The target was a bacterial protein containing a peptidase M23 domain. Its binding site lay across a set of β-strands and the adjoining loops, where hydrophobic side chains were bordered by polar and charged ones.

Target sequence: MPYSTAEGGNKGIDISAARGTPIYAAGAGKVVYVGNQLRGYGNLIMIKHNEDYITAYAHNDTLLVNNGQSVKAGQKIATMGSTDADSVRLHFQIRYRATAIDPLRYLPPQGSKPKC

Starting design, a 93-residue minibinder: SDRIYNLKSKKGKRKLERIFERKARKVLRPAYFKEKSKKGRERRRREVLKEMRRAFKSFLKRLEKLGRISERRYLRYLGAFLIDELVEALNNQ

Backbone model:
Amino acid sequence: MPYSTAEGGNKGIDISAARGTPIYAAGAGKVVYVGNQLRGYGNLIMIKHNEDYITAYAHNDTLLVNNGQSVKAGQKIATMGSTDADSVRLHFQIRYRATAIDPLRYLPPQGSKPKC
Amino acid sequence: SDRIYNLKSKKGKRKLERIFERKARKVLRPAYFKEKSKKGRERRRREVLKEMRRAFKSFLKRLEKLGRISERRYLRYLGAFLIDELVEALNNQ
């Protein structure tokens, strides 16, 4: 599903693949959230890359990182699942100074789209 | 079960507010904050929660036009609201 700025629209992109597909960190950073407390996101990871950028990875089956953990770009952090989703997919967001931006248009310098 | 809440009644809105409080407190853990002391992290958490409460009032007012809302639908809107607030807090430290 493509990114949208409309209220209630997609705040990132959705990528479909097989359950268990490896999910990789888009860039180096520190894990600042790991949990399932946000309804609609399932098992969720957030990584802070610098003062400006946070990336989010939703709907995972298995989480391979903990809060506070440092990660390298391309490090496997989870496996693709369907937690709080109606189909197996990755929901991926890039937040620039907390605001969701279109991942396909405004990729951060130290990061890229997550590898699936 | 898919309980229905009346957004035009004080009772309905109080129930939705209680759900928000429970979820917000679970989402905001002191360990997420950078302050060096435990008291500092707890103080920062309370500040963020206070900010969330202010934003929640506007959020709830925007929902009032729906008149009624299922719990399932409310929880999805609330999740979207909470991720915005959480990212704001995590980015500001």

All structures described here, and every gain, loss or lack of change in binding, were computed rather than measured.

At the start, the binder's third helix supplied most of the interface. Its L82, I83, L86, V87 and L90 covered a surface that included target V32, Y33, L38, Y41 and M46, while its D84 formed salt bridges with target K11 and R95. The first helix and the following loop met target Q37, L38, Y33 and N67. Each substitution was made in the working design, the best binder up to that point.

In trial 1, the substitution was L90V, and predicted binding weakened relative to the working design. Both side chains, near the end of the third helix, rested against target V32. The shorter, β-branched valine may have fitted less snugly or suited the helix less well.

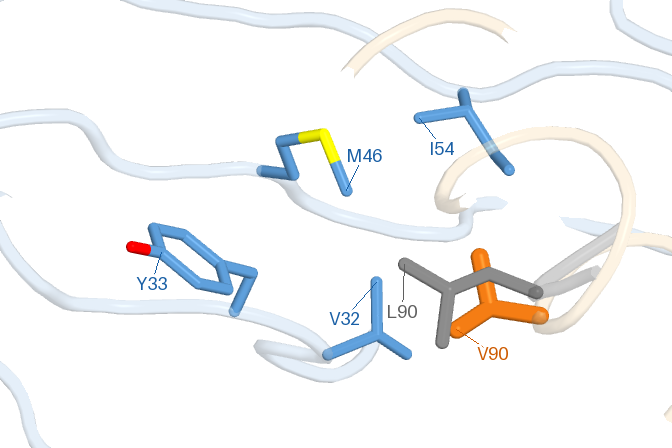
L90V beside target V32, Y33, M46 and I54, with the old side chain in gray, the new one in orange and target residues in blue. These views use one predicted model apiece and draw its polar contacts as dashes; the text follows the consensus of the predictions, so the two can differ.

Versus the working design, the L75K variant of trial 2 was predicted to be about as good a binder. Lysine lay against target R39 as this third-helix leucine had, presumably through its aliphatic stem. Binder K23 was no longer near the like charge of R39, but no net benefit followed, and leucine was kept.

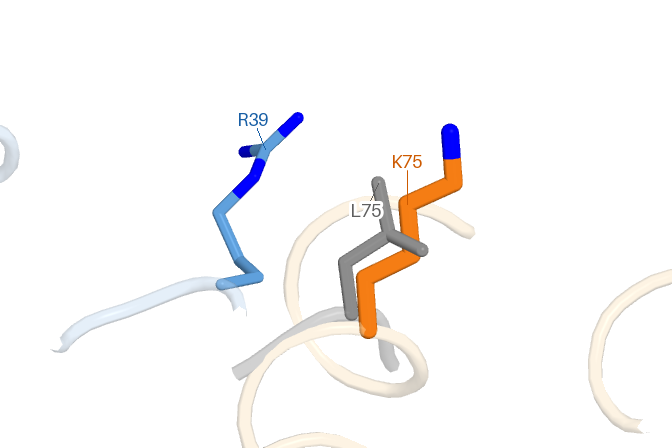
L75K beside target R39.

In trial 3, the binder carrying R76K showed essentially no change in computed affinity compared with the working design. Neither basic residue made a steady target contact from this third-helix position, and the substitution was not adopted.

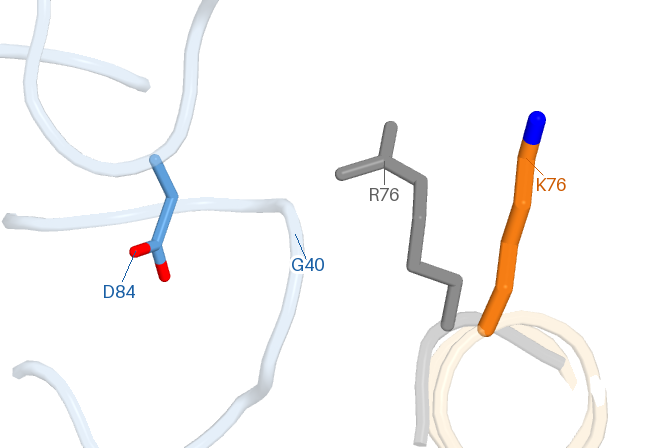
R76K with the target's G40 and D84.

Trial 4 introduced N91Y, and modelled binding weakened relative to the working design. Like asparagine, tyrosine at the end of the third helix touched target R97 and hydrogen-bonded through its backbone to target K48. It also reached target E51 and D52, bonding to the E51 backbone, while binder Y77 met target G8. These added contacts did not explain the loss.

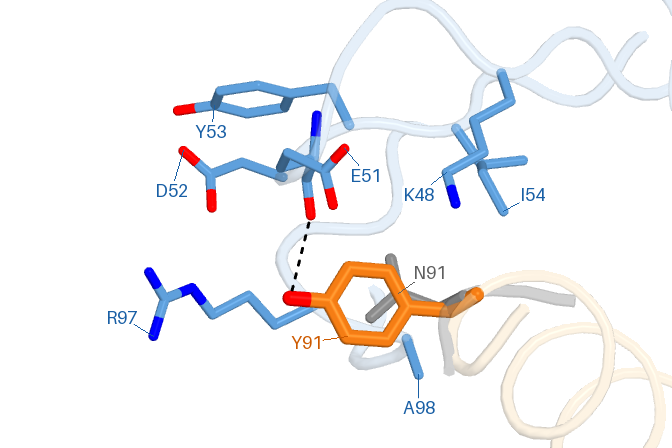
N91Y among target K48, E51, D52 and R97.

Against the working design, the R29T variant of trial 5 was expected to bind about equally well. This first-helix arginine only grazed target Q37, so a threonine with no steady contact probably gave up little. Binder I83 also lost touch with target M46, at no evident cost. Arginine was retained.

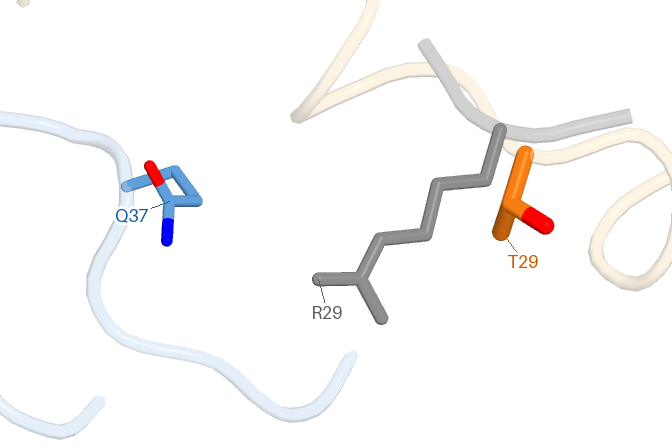
R29T near target Q37.

Compared with the working design, the binder carrying L82A in trial 6 showed a gain in predicted affinity. Leucine on the third helix had pressed against target L38, whereas alanine scarcely reached it, and the backbone of binder A80 gained a hydrogen bond to target K11. The small, helix-favoring residue may have let the helix settle more comfortably. L82A was carried forward.

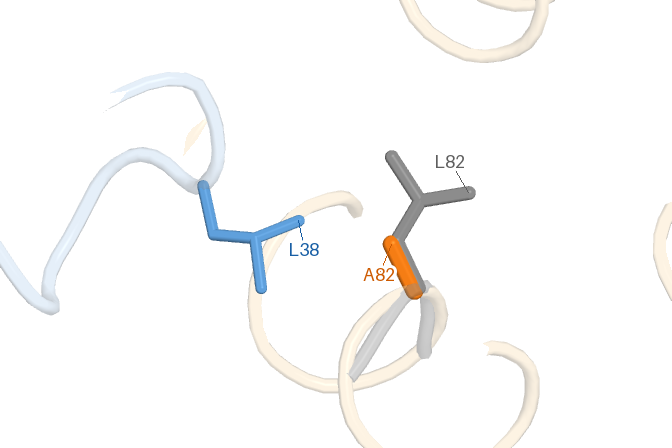
L82A beside target L38.

In trial 7, the substitution was L75F, and computed binding weakened relative to the new working design. Phenylalanine preserved the contact with target R39, but the bond from binder A80 to target K11 disappeared. Since lysine had been tolerated here, the rigid ring was perhaps harder to accommodate than a flexible chain.

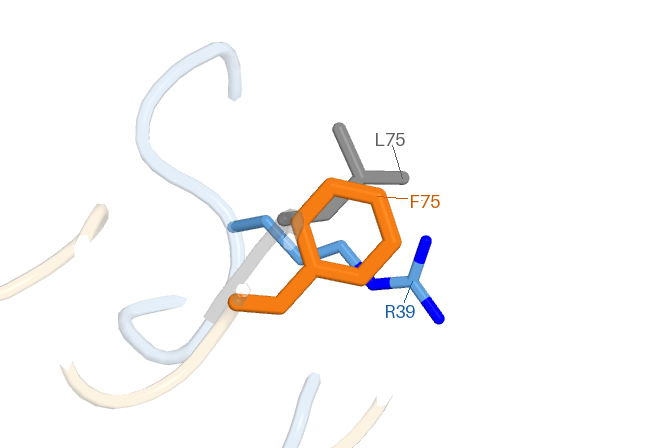
L75F beside target R39.

Versus the working design, the Y32E variant of trial 8 was predicted to be a far weaker binder. Tyrosine, in the loop after the first helix, had lain against target Y33 and N67, while glutamate kept only N67. Backbone hydrogen bonds from binder A80 to target K11 and from binder N91 to target K48 were also lost, although binder V27 and I83 gained contacts with target Y33 and L44, respectively. A carboxylate was probably a poor replacement for a ring against this partly aromatic surface.

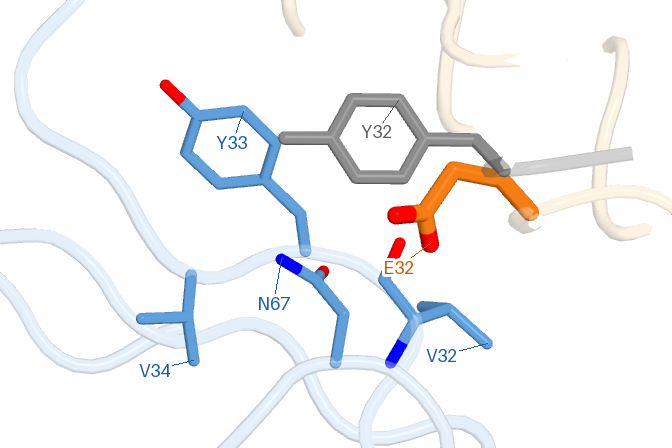
Y32E with target V32, Y33, V34 and N67.

In trial 9, the binder carrying R62Y showed a large loss of modelled affinity compared with the working design. Arginine on the second helix had only brushed target E7, tyrosine made no steady contact, and binder A80 again lost its bond to target K11. These small changes did not account for so large an effect. Longer-range electrostatics or the binder's own fold may have been involved.

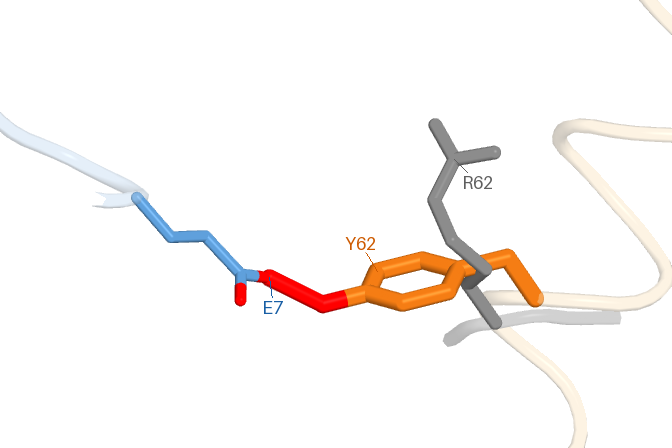
R62Y near target E7.

Trial 10 introduced K26S, and predicted binding weakened relative to the working design. The first-helix lysine had rested along target Q37, which serine hardly reached. A new hydrogen bond from binder K23 to the Q37 backbone apparently did not make up for the shorter side chain.

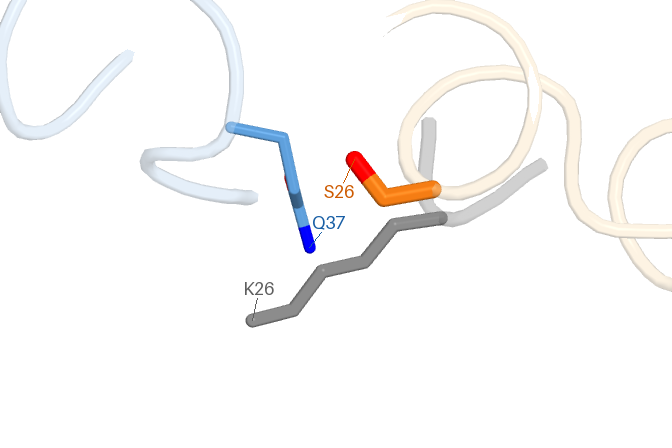
K26S beside target Q37.

Against the working design, the A31H variant of trial 11 was expected to be the weaker binder. Either residue at this loop position made only glancing contact with target N67, so the contacts left the result unexplained.

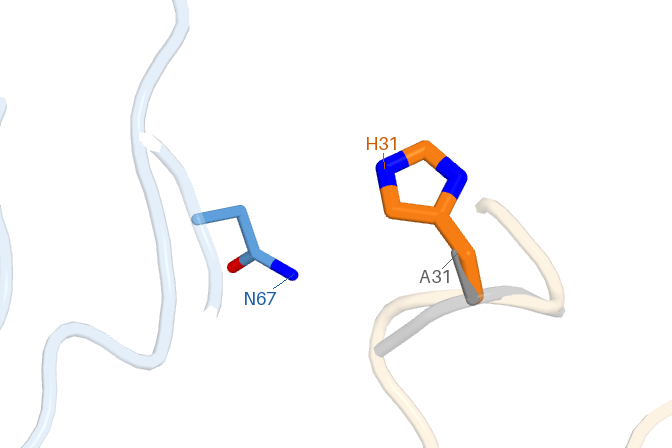
A31H near target N67.

Compared with the working design, the binder carrying P30R in trial 12 showed a large gain in computed affinity. Proline, at the end of the first helix, had made no steady target contact. Arginine lay against target Y33 and hydrogen-bonded to the backbone of target V34, while its own backbone bonded to target N67. Binder Y32 shifted from target Y33 to target K30 and V32, forming a backbone-to-backbone hydrogen bond with V32. Removing proline may have freed the loop to pair with this strand, and arginine offered both reach and hydrogen-bond donors. The bond from binder A80 to target K11 was lost here too, suggesting that it was dispensable. P30R was carried forward.

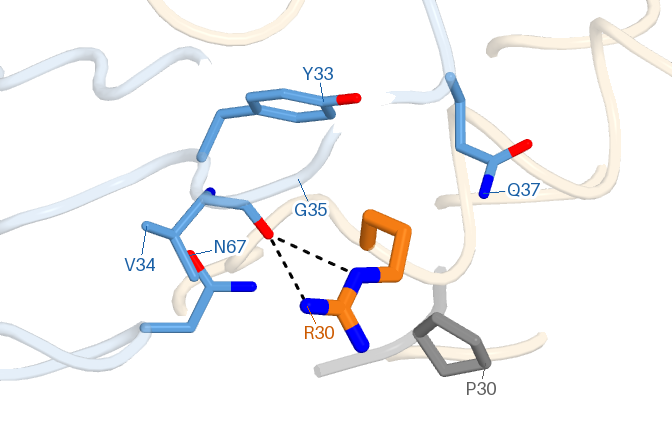
P30R with target Y33, V34, G35, Q37 and N67, the old binder laid onto the new pose.

In trial 13, the substitution was D84E, and modelled binding was essentially unchanged relative to the working design. Either acid formed a salt bridge from the third helix to target R95, which apparently tolerated the extra length. Aspartate was kept.

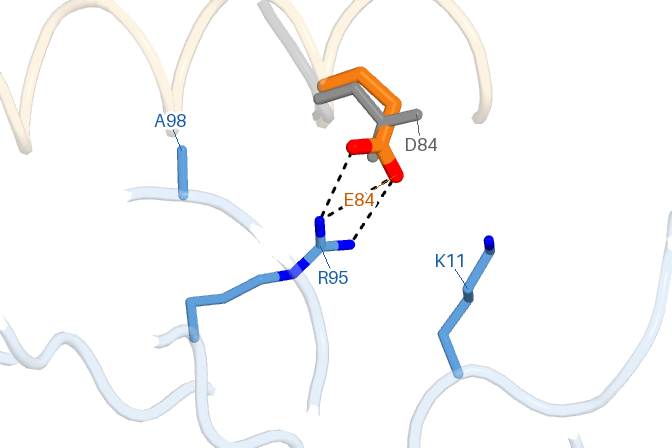
D84E with target K11, R95 and A98.

Versus the working design, the V87T variant of trial 14 was predicted to bind about as well. Threonine preserved this third-helix position's contacts with target R95 and A98 and added target M46. Its valine-like shape probably explained the tolerance, and valine stayed in place.

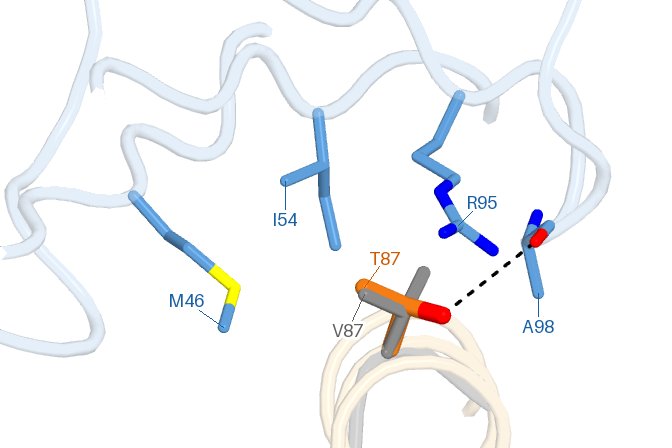
V87T among target M46, I54, R95 and A98.

In trial 15, the binder carrying I83F showed a gain in predicted affinity over the working design. Isoleucine on the third helix had contacted target L38 and Y41. Phenylalanine kept both and extended to target L44, M46, A56, Q93 and R95, suggesting that its ring filled a largely hydrophobic pocket more completely. I83F was carried forward.

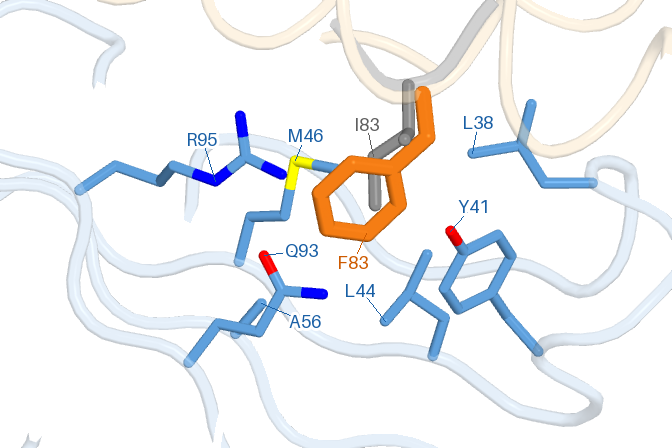
I83F among target L38, Y41, L44, M46, A56, Q93 and R95.

Trial 16 introduced L75I, and computed binding was about the same as for the working design. Isoleucine, similar in size and hydrophobicity to leucine, maintained the contact with target R39. It was not adopted.

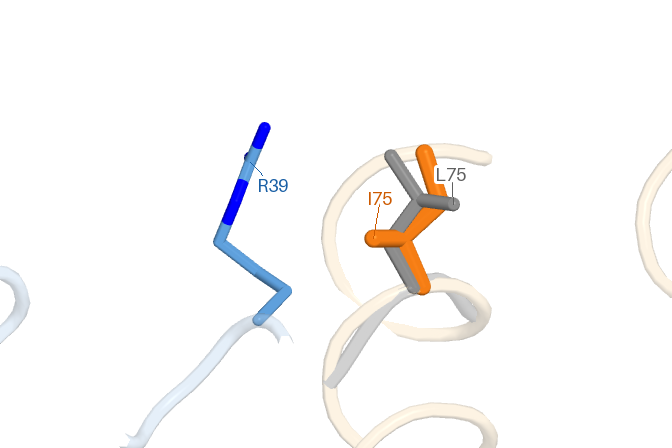
L75I beside target R39.

The best design overall combined P30R, L82A and I83F. It was predicted to bind far better than the starting design, and its interface was modelled with confidence.

Final sequence: SDRIYNLKSKKGKRKLERIFERKARKVLRRAYFKEKSKKGRERRRREVLKEMRRAFKSFLKRLEKLGRISERRYLRYLGAFAFDELVEALNNQ

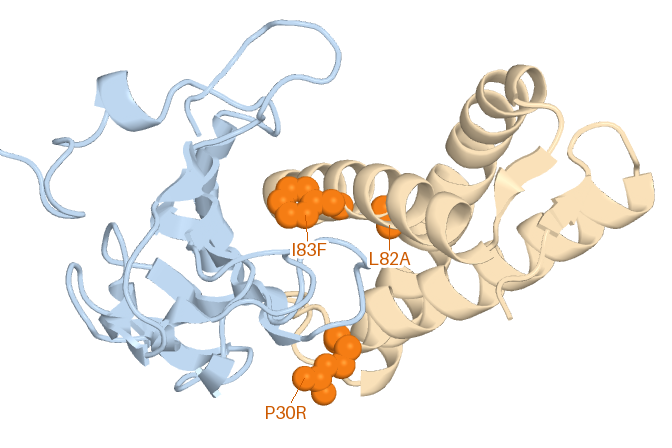
The whole final complex, with the target in pale blue, the binder in pale orange and side chains that differ from the start as orange spheres.

Taken together, the predictions favored a binder that engaged two neighboring parts of this target. On the third helix, they favored phenylalanine at position 83, in the pocket around target L38, Y41 and M46, with a small residue beside it at 82. Binder L86 and L90 extended the hydrophobic face, while the backbone at 90 and 91 bonded to target K48. Either acid served at 84 opposite target R95, as did valine or threonine at 87 and leucine, isoleucine or lysine at 75. On the first helix and its loop, the predictions favored lysine at 26 along target Q37, arginine at 30 against target Y33 and V34, and tyrosine at 32, whose backbone paired with target V32.

The predictions disfavored shortening binder residues 26 or 90, placing glutamate at 32, and introducing the aromatic residues tried at 31, 62, 75 and 91. An added ring was favored only where it entered the hydrophobic pocket.